This page covers a minibinder designed against a DUF5615 domain-containing protein from bacteria.

Target sequence: MTETVHLLADMNISPLTVALMQQQGWDVIRVSDRLPANAPDWEVLRLAREENRVLITHDLDFSSLLAISGWSKPSLITLRLHNVDPDTVARYVDRVLRRFGQRLLEGCAVSVDEQSIRLRPLPIS
Starting binder: DDEEIPVEMYLRLKSKFPKYRDELGVDVSDLTTEEILSIIKRVAKPIADDLFFNDGDPNVEVVDLDD

This is the structural model for those sequences.
């Protein structure tokens, strides 16, 4: 019963952030590990769904695409941080994963800024 | 390839988010896939804001970051 979250990092997530998360023990891959680096957003979202990975991104498009799709997966973490230093980003993502890991396994969309974490279940109706 | 129709996404967008209808008023039969996706991208930020920052929405849980 020890399901763990598996992650897909959009190309706007620093490779240093991905490396820090991997060092912390998270299974994180980058979009370019599976698709061309310039793959359109809807293809990235489909990849996350197909591989049952939580998508991490700075891009606001994915929340809207999930809402339009009506899908229950993938779960999504959208970062709205003003400070995007790679270690800072890794720290915020780690905090979301540790606190909301079960919700992310079930299907949810998360918005993170320096003041709050906001979470809603999927599908977005 | 079971979900290849950006036209369906565009029509769902118009139906689900009627307050953006003016920005989406173009007849979809005249649009390319790239044009459809560009229109969706143009409204993405206000839609994302509406999904998470709508006061009193019972579907949104907020956790303050104090520490």
């Amino acid at each position: 019963m020890t399901e763990t979250v598996h992650l897909l990092a959009d190309m706007n997530i620093s490779p240093l952030t991905v490396a820090l998360m991997q060092q912390q023990g998270w299974d994180v891959i980058r979009v370019s590990d599976r698709l061309p680096a310039n793959a359109p957003d809807w293809e990235v979202l489909r990849l996350a769904r197909e591989e049952n990975r939580v998508l991490i991104t700075h891009d606001l498009d994915f929340s809207s695409l999930l809402a339009i799709s009506g899908w229950s997966k993938p779960s999504l973490i959208t970062l709205r941080l003003h400070n995007v230093d790679p270690d800072t980003v890794a720290r915020y993502v780690d905090r979301v994963l540790r606190r909301f890991g079960q919700r992310l396994l079930e299907g949810c969309a998360v918005s993170v800024d320096e003041q709050s974490i906001r979470l809603r279940p999927l599908p977005i109706s | 390839d079971d979900e290849e129709i950006p036209v369906e996404m565009y029509l769902r967008l118009k139906s689900k988010f009627p307050k953006y209808r003016d920005e989406l008023g173009v007849d979809v039969s005249d649009l390319t896939t790239e044009e459809i996706l560009s229109i969706i991208k143009r409204v993405a930020k206000p839609i994302a804001d509406d999904l998470f920052f709508n006061d009193g929405d019972p579907n949104v849980e907020v956790v303050d970051l104090d520490d």

Every structure and every effect on binding described here is a reasonable guess from a structure prediction model, not a measurement.

Step 1 applies K16E/D49Q/F52T to the starting design, the first incumbent. The combination is computed to be unfavorable, so the starting design stays. In the incumbent, K16 on helix 1 hydrogen-bonds through its side chain to the target's backbone at A67 and I124. On helix 2, D49 forms a salt bridge with the target's R80, and F52 lies against A109, V110, S111, R118, L119 and R120. With all three mutations the model no longer places the binder with confidence, so there are no new contacts to compare. The likely problem is the joint loss of two charges and a large aromatic side chain, but the step can't say which matters most.

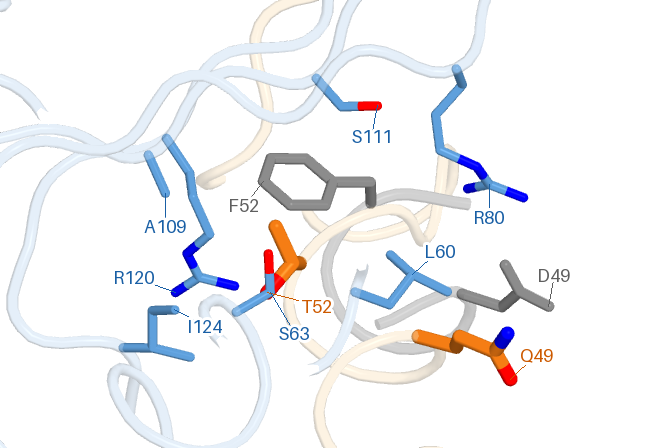
Close-up of F52T and D49Q, with the old side chains in gray, the new ones in orange and target residues including R80, A109, S111 and R120 in blue. In every panel, a dashed line is a polar contact in that particular model; the text follows the consensus of the predictions, so the two can differ.

Step 2 tries N59R/V62I, again on the starting design. This pair is computed to be neutral, and the incumbent stays. N59 sits in the loop before the binder's strand and makes only slight contact with the target's L119, R120 and P121. R59 reaches R120, but both side chains are positively charged, which probably offsets the added contact. V62, on the strand, touches R118, and I62 does the same.

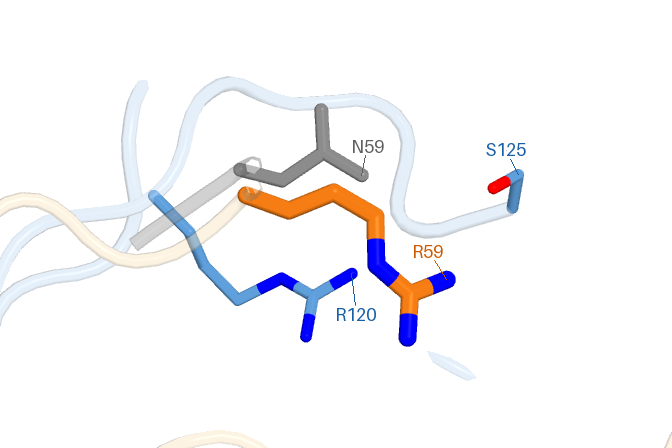
Close-up of N59R beside the target's R120 and S125.

Step 3 makes F53Y/D67Q on the starting design. The pair is computed to be favorable and becomes the incumbent. F53, on helix 2, lies against the target's R80 and R118. Y53 keeps both contacts, adds S111, and hydrogen-bonds to S111 and D113. Position 67, at the end of the chain, has no steady contact before or after. The gain therefore probably comes from the tyrosine's hydroxyl, a polar group among polar neighbors, although the two mutations aren't tested apart. It comes despite small losses elsewhere, including the backbone hydrogen bond from A44 to S64.

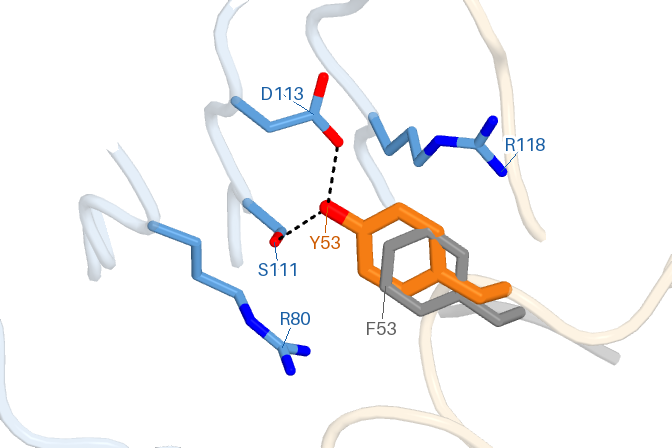
Close-up of F53Y with the target's R80, S111, D113 and R118.

Step 4 puts D2E/V60L/E61I on the new incumbent. The trio is computed to be unfavorable and isn't kept. E61, on the strand, holds a salt bridge with the target's R103 and a backbone-to-backbone hydrogen bond with L119. I61 keeps the backbone bond and gains contact with L119, but an uncharged side chain can't pair with R103, which is a plausible reason for the loss. The other two changes look helpful on paper: E2 forms a salt bridge with R46, and L60, in the loop before the strand, rests on R118. Neither makes up the difference.

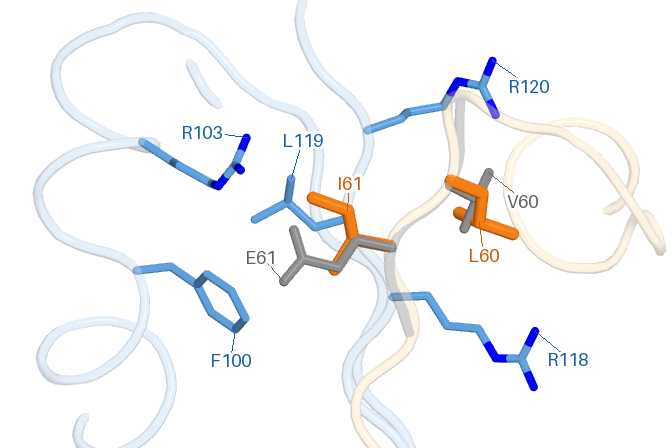
Close-up of E61I and V60L with the target's F100, R103, R118, L119 and R120.

Step 5 tests I47L/D57Q. It is computed to be neutral, so the incumbent doesn't change. I47, on helix 2, touches the target's S64, and L47 touches S64 and I68. D57, in the loop after helix 2, has a salt bridge with R120, which Q57 replaces with a hydrogen bond. A little more greasy contact may be balancing a weaker polar one. Other contacts shift too: K41 loses its salt bridge with D61, while T33 gains contact with W42.

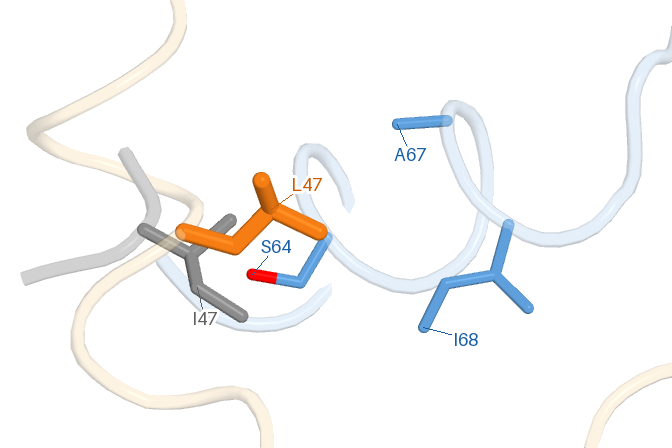
Close-up of I47L with the target's S64, A67 and I68.

Step 6 introduces K45A/V60E/Q67K. Together they are computed to be strongly unfavorable, and the incumbent stays. K45, on helix 2, lies along the target's L60, although its charge is close to that of R80. A45 is too short to do more than graze D61 and S64. E60 gains a salt bridge with R118 and contact with R120, yet this doesn't rescue the design. K67 touches nothing, as Q67 did. The shortened side chain at 45 may contribute, but the contacts don't account for so large a drop.

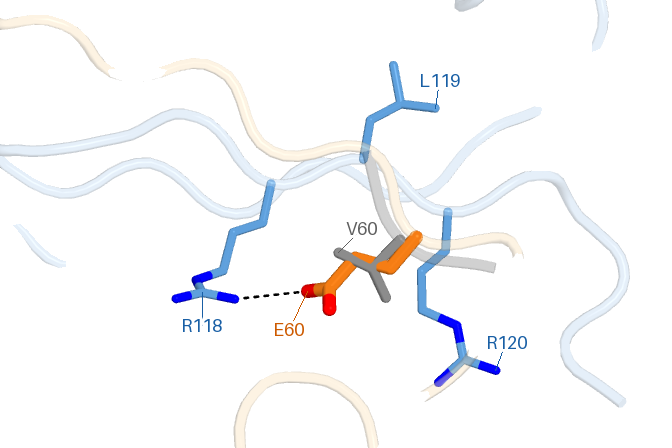
Close-up of V60E with the target's R118, L119 and R120.

Step 7 combines I40T/F52Y/Y53F. The result is computed to be strongly unfavorable, and the incumbent stays. F52 has been spread across the target's A109, V110, S111, R118 and R120, with its backbone hydrogen-bonded to R118. Y52 loses all of that and sits against A67 and I124 instead. F53 keeps some contact with the target's strands but has no hydroxyl, so the hydrogen bonds to S111 and D113 go. I40, also on helix 2, touches L65 and I68, while the smaller, more polar T40 hardly reaches I68. The displaced aromatic at 52 is the most visible change, though the three effects can't be separated.

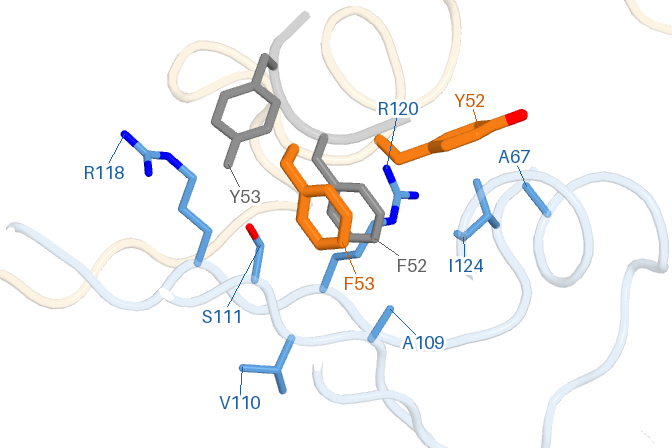
Close-up of F52Y and Y53F, with the old binder laid onto the new pose, near target residues including A67, S111, R118 and I124.

Step 8 carries D49W/V63N/Q67R. It is computed to be strongly unfavorable, leaving the incumbent in place. D49 pairs its negative charge with the target's R80. W49 still touches R80 but can't form a salt bridge. On the strand, N63 keeps V63's contact with F100 and its backbone-to-backbone hydrogen bond with I117, but it puts a polar side chain against an aromatic ring. Either change could hurt. R67 makes no steady contact.

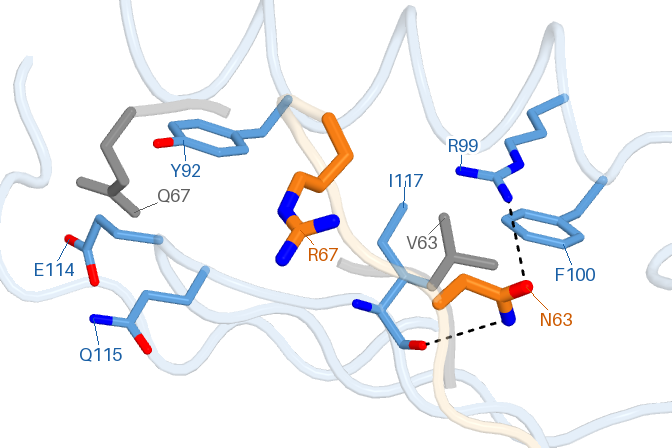
Close-up of V63N and Q67R with target residues including F100, E114, Q115 and I117.

Step 9 makes K16N/N59Q/Q67G. The trio is computed to be unfavorable, and the incumbent stays. K16 touches the target's A67 and hydrogen-bonds through its side chain to the backbone of I124. The shorter N16 reaches nothing steadily. Q59 makes the same slight contacts as N59, and position 67 remains free of the target. Losing the long lysine is thus the likeliest cause, although M9 also loses its contact with W42.

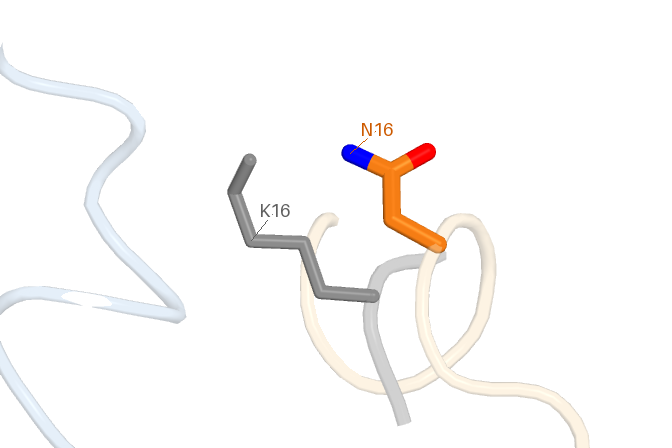
Close-up of K16N, with the old binder laid onto the new pose and no target residue near enough to be drawn.

Step 10 applies R12M/L13Y/F52M. This is computed to be strongly unfavorable, and the incumbent holds. On helix 1, R12 hydrogen-bonds through its side chain to the backbone of the target's I68 and S69, and L13 lies against I68. F52 covers the target's strands from helix 2. The model can't settle on a placement for the mutated binder, so the new contacts are unknown. All three positions touch the target in the incumbent, and the blame can't be divided.

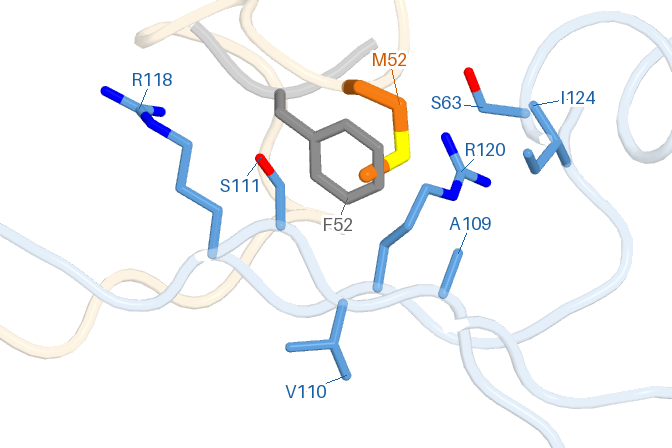
Close-up of F52M with target residues including A109, V110, R118 and I124.

Step 11 tries D2Q/K16A/L65D. The combination is computed to be unfavorable, so the incumbent is unchanged. L65, in the loop after the strand, is surrounded by the target's Y92, R95, Q115, S116 and I117. D65 gains a salt bridge with R95 and keeps its backbone hydrogen bond with Q115, but its side chain gives up most of the other contacts. A16 loses the lysine's contacts as well, while position 2 has none to lose. One new salt bridge apparently doesn't pay for these losses.

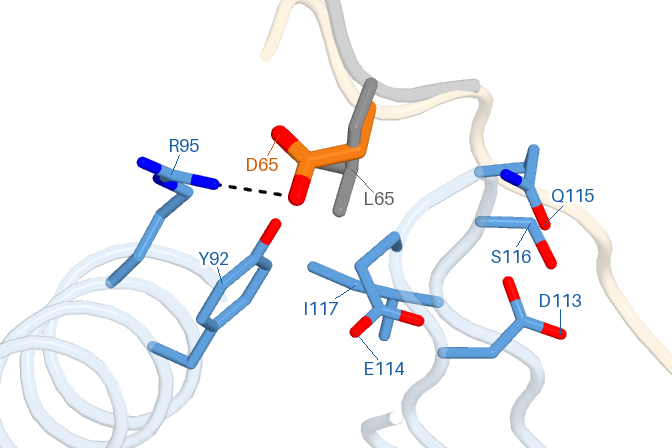
Close-up of L65D with target residues including Y92, R95, Q115 and I117.

Step 12 brings in M9I/V60L/V63I. The trio is computed to be favorable and becomes the incumbent. On helix 1, M9 touches the target's W42 and I68, and I9 adds L65. L60 rests on R118, where V60 made only slight contact. On the strand, I63 keeps V63's contact with F100 and its backbone bond to I117, and adds R99. All three changes keep the side chain hydrophobic and extend its contacts, which probably explains the gain. V60L was also part of the unfavorable step 4, so its own effect remains unclear.

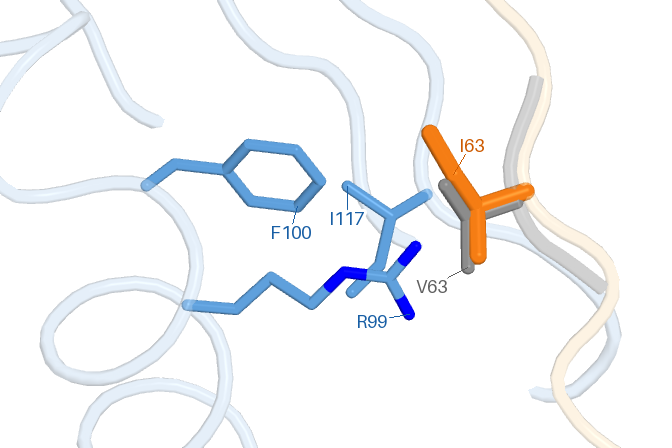
Close-up of V63I with the target's R99, F100 and I117.

Step 13 adds V28P/K45R/I47L to that design. This set is computed to be favorable and is carried forward as the incumbent. The contacts offer little explanation. Position 28, in the loop between the helices, doesn't touch the target in either version. R45 lies along L60 and stays close to the like-charged R80, just as K45 did, and L47 touches S64 as I47 did. Elsewhere, the side chain of K16 gains a hydrogen bond to the backbone of A67, while R12 loses one to the backbone of I68.

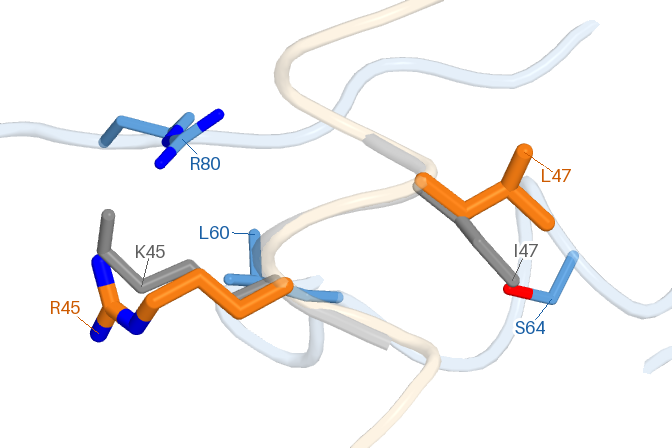
Close-up of K45R and I47L with the target's L60, S64 and R80.

Step 14 tests N59D/L60V. The pair is computed to be strongly unfavorable, and the incumbent stays. D59 gains a salt bridge with the target's R120, a sensible pairing of charges. V60 gives up the leucine's contact with R118 and touches R120 instead. The smaller side chain at 60 may cost something, but the contacts don't explain a drop this large.

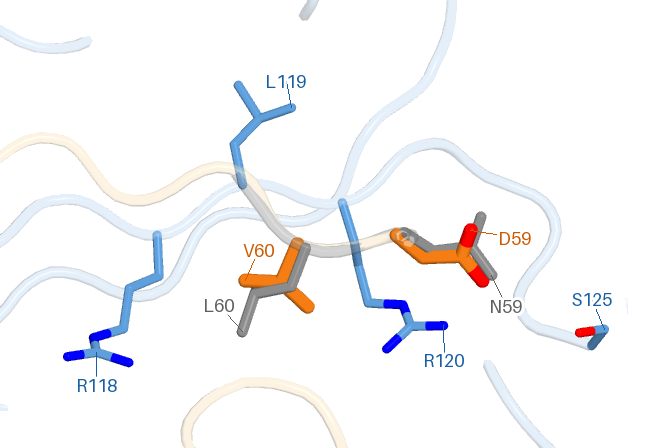
Close-up of N59D and L60V with the target's R118, L119, R120 and S125.

Step 15 makes A44M/D49L. It is computed to be strongly unfavorable, so the incumbent remains. A44, on helix 2, touches the target's L60 and D61. M44 reaches D61, S64, L65 and I68, and its backbone hydrogen-bonds to S64. L49, however, ends the salt bridge with R80 and makes only slight contact there. The lost charge pair is a likely contributor, and the extra contacts at 44 don't compensate.

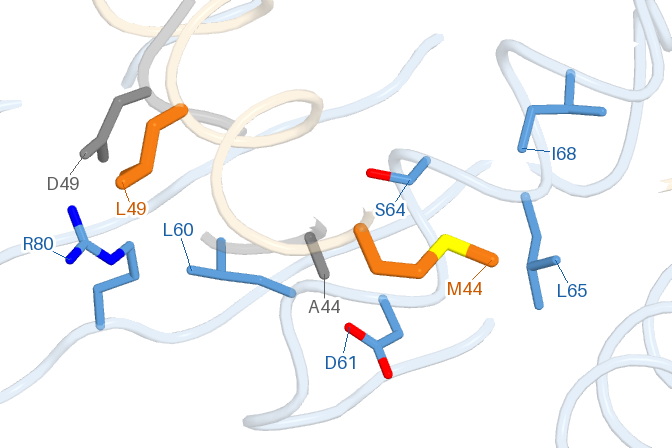
Close-up of A44M and D49L with target residues including L60, D61, S64, I68 and R80.

Step 16 introduces L13D/D66E. The pair is computed to be strongly unfavorable, and the incumbent stays. L13, on helix 1, lies against the target's I68. D13 hardly touches it, and a charged side chain is a poor match for that greasy residue. Nearby, I9 loses W42 and L65, and R12 loses I68. Position 66, near the end of the chain, had only slight contact with E114 and Q115, so it probably matters less.

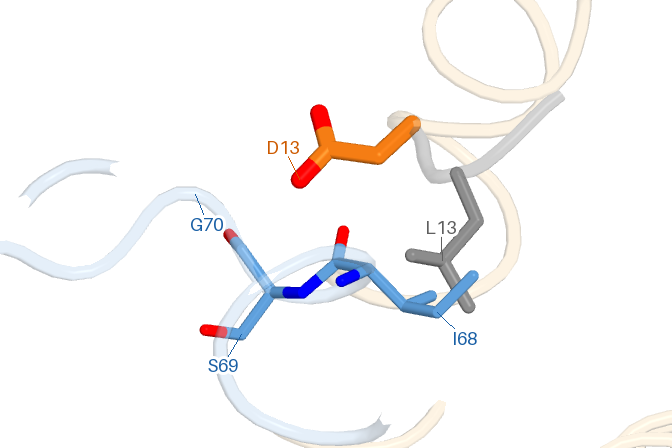
Close-up of L13D, with the old binder laid onto the new pose, near the target's I68, S69 and G70.

The overall best is the design from step 13, which carries M9I/V28P/K45R/I47L/F53Y/V60L/V63I/D67Q relative to the start. It is computed to be far more favorable than the starting design, though whether it really binds is unknown.

Final binder: DDEEIPVEIYLRLKSKFPKYRDELGVDPSDLTTEEILSIIKRVARPLADDLFYNDGDPNLEVIDLDQ

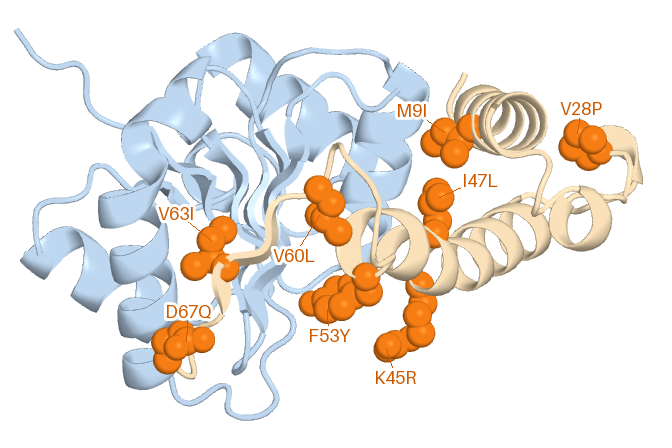
The whole final complex, with the target in pale blue, the binder in pale orange and the side chains that differ from the start as orange spheres.

For this target, the predictions favor a binder with a greasy helical face, a few well-placed charges and a snug aromatic. On helix 1, positions 9 and 13 need hydrophobic side chains against W42, L65 and I68; isoleucine at 9 appears in a favorable step, while aspartate at 13 appears in a strongly unfavorable one. Position 16 suits lysine, whose length reaches the target's backbone: E, N and A all appear in unfavorable combinations.

On helix 2, F52 is best left alone, since T, Y and M all come with losses. Tyrosine fits at 53, where S111 and D113 can hydrogen-bond with it. D49 should keep its negative charge for R80, as Q, W and L all accompany losses. E61 likewise pairs with R103. Positions 63 and 65 favor hydrophobic side chains, and leucine looks reasonable at 60, though its record is mixed.

The main things to avoid are polar or charged replacements at greasy contacts and the loss of existing salt bridges. A new salt bridge is no guarantee: those gained at 59, 60 and 65 all come in unfavorable steps. Most mutations were tested together, so these are leanings rather than rules, and the changes at 28 and 67, which touch nothing, teach little about the interface.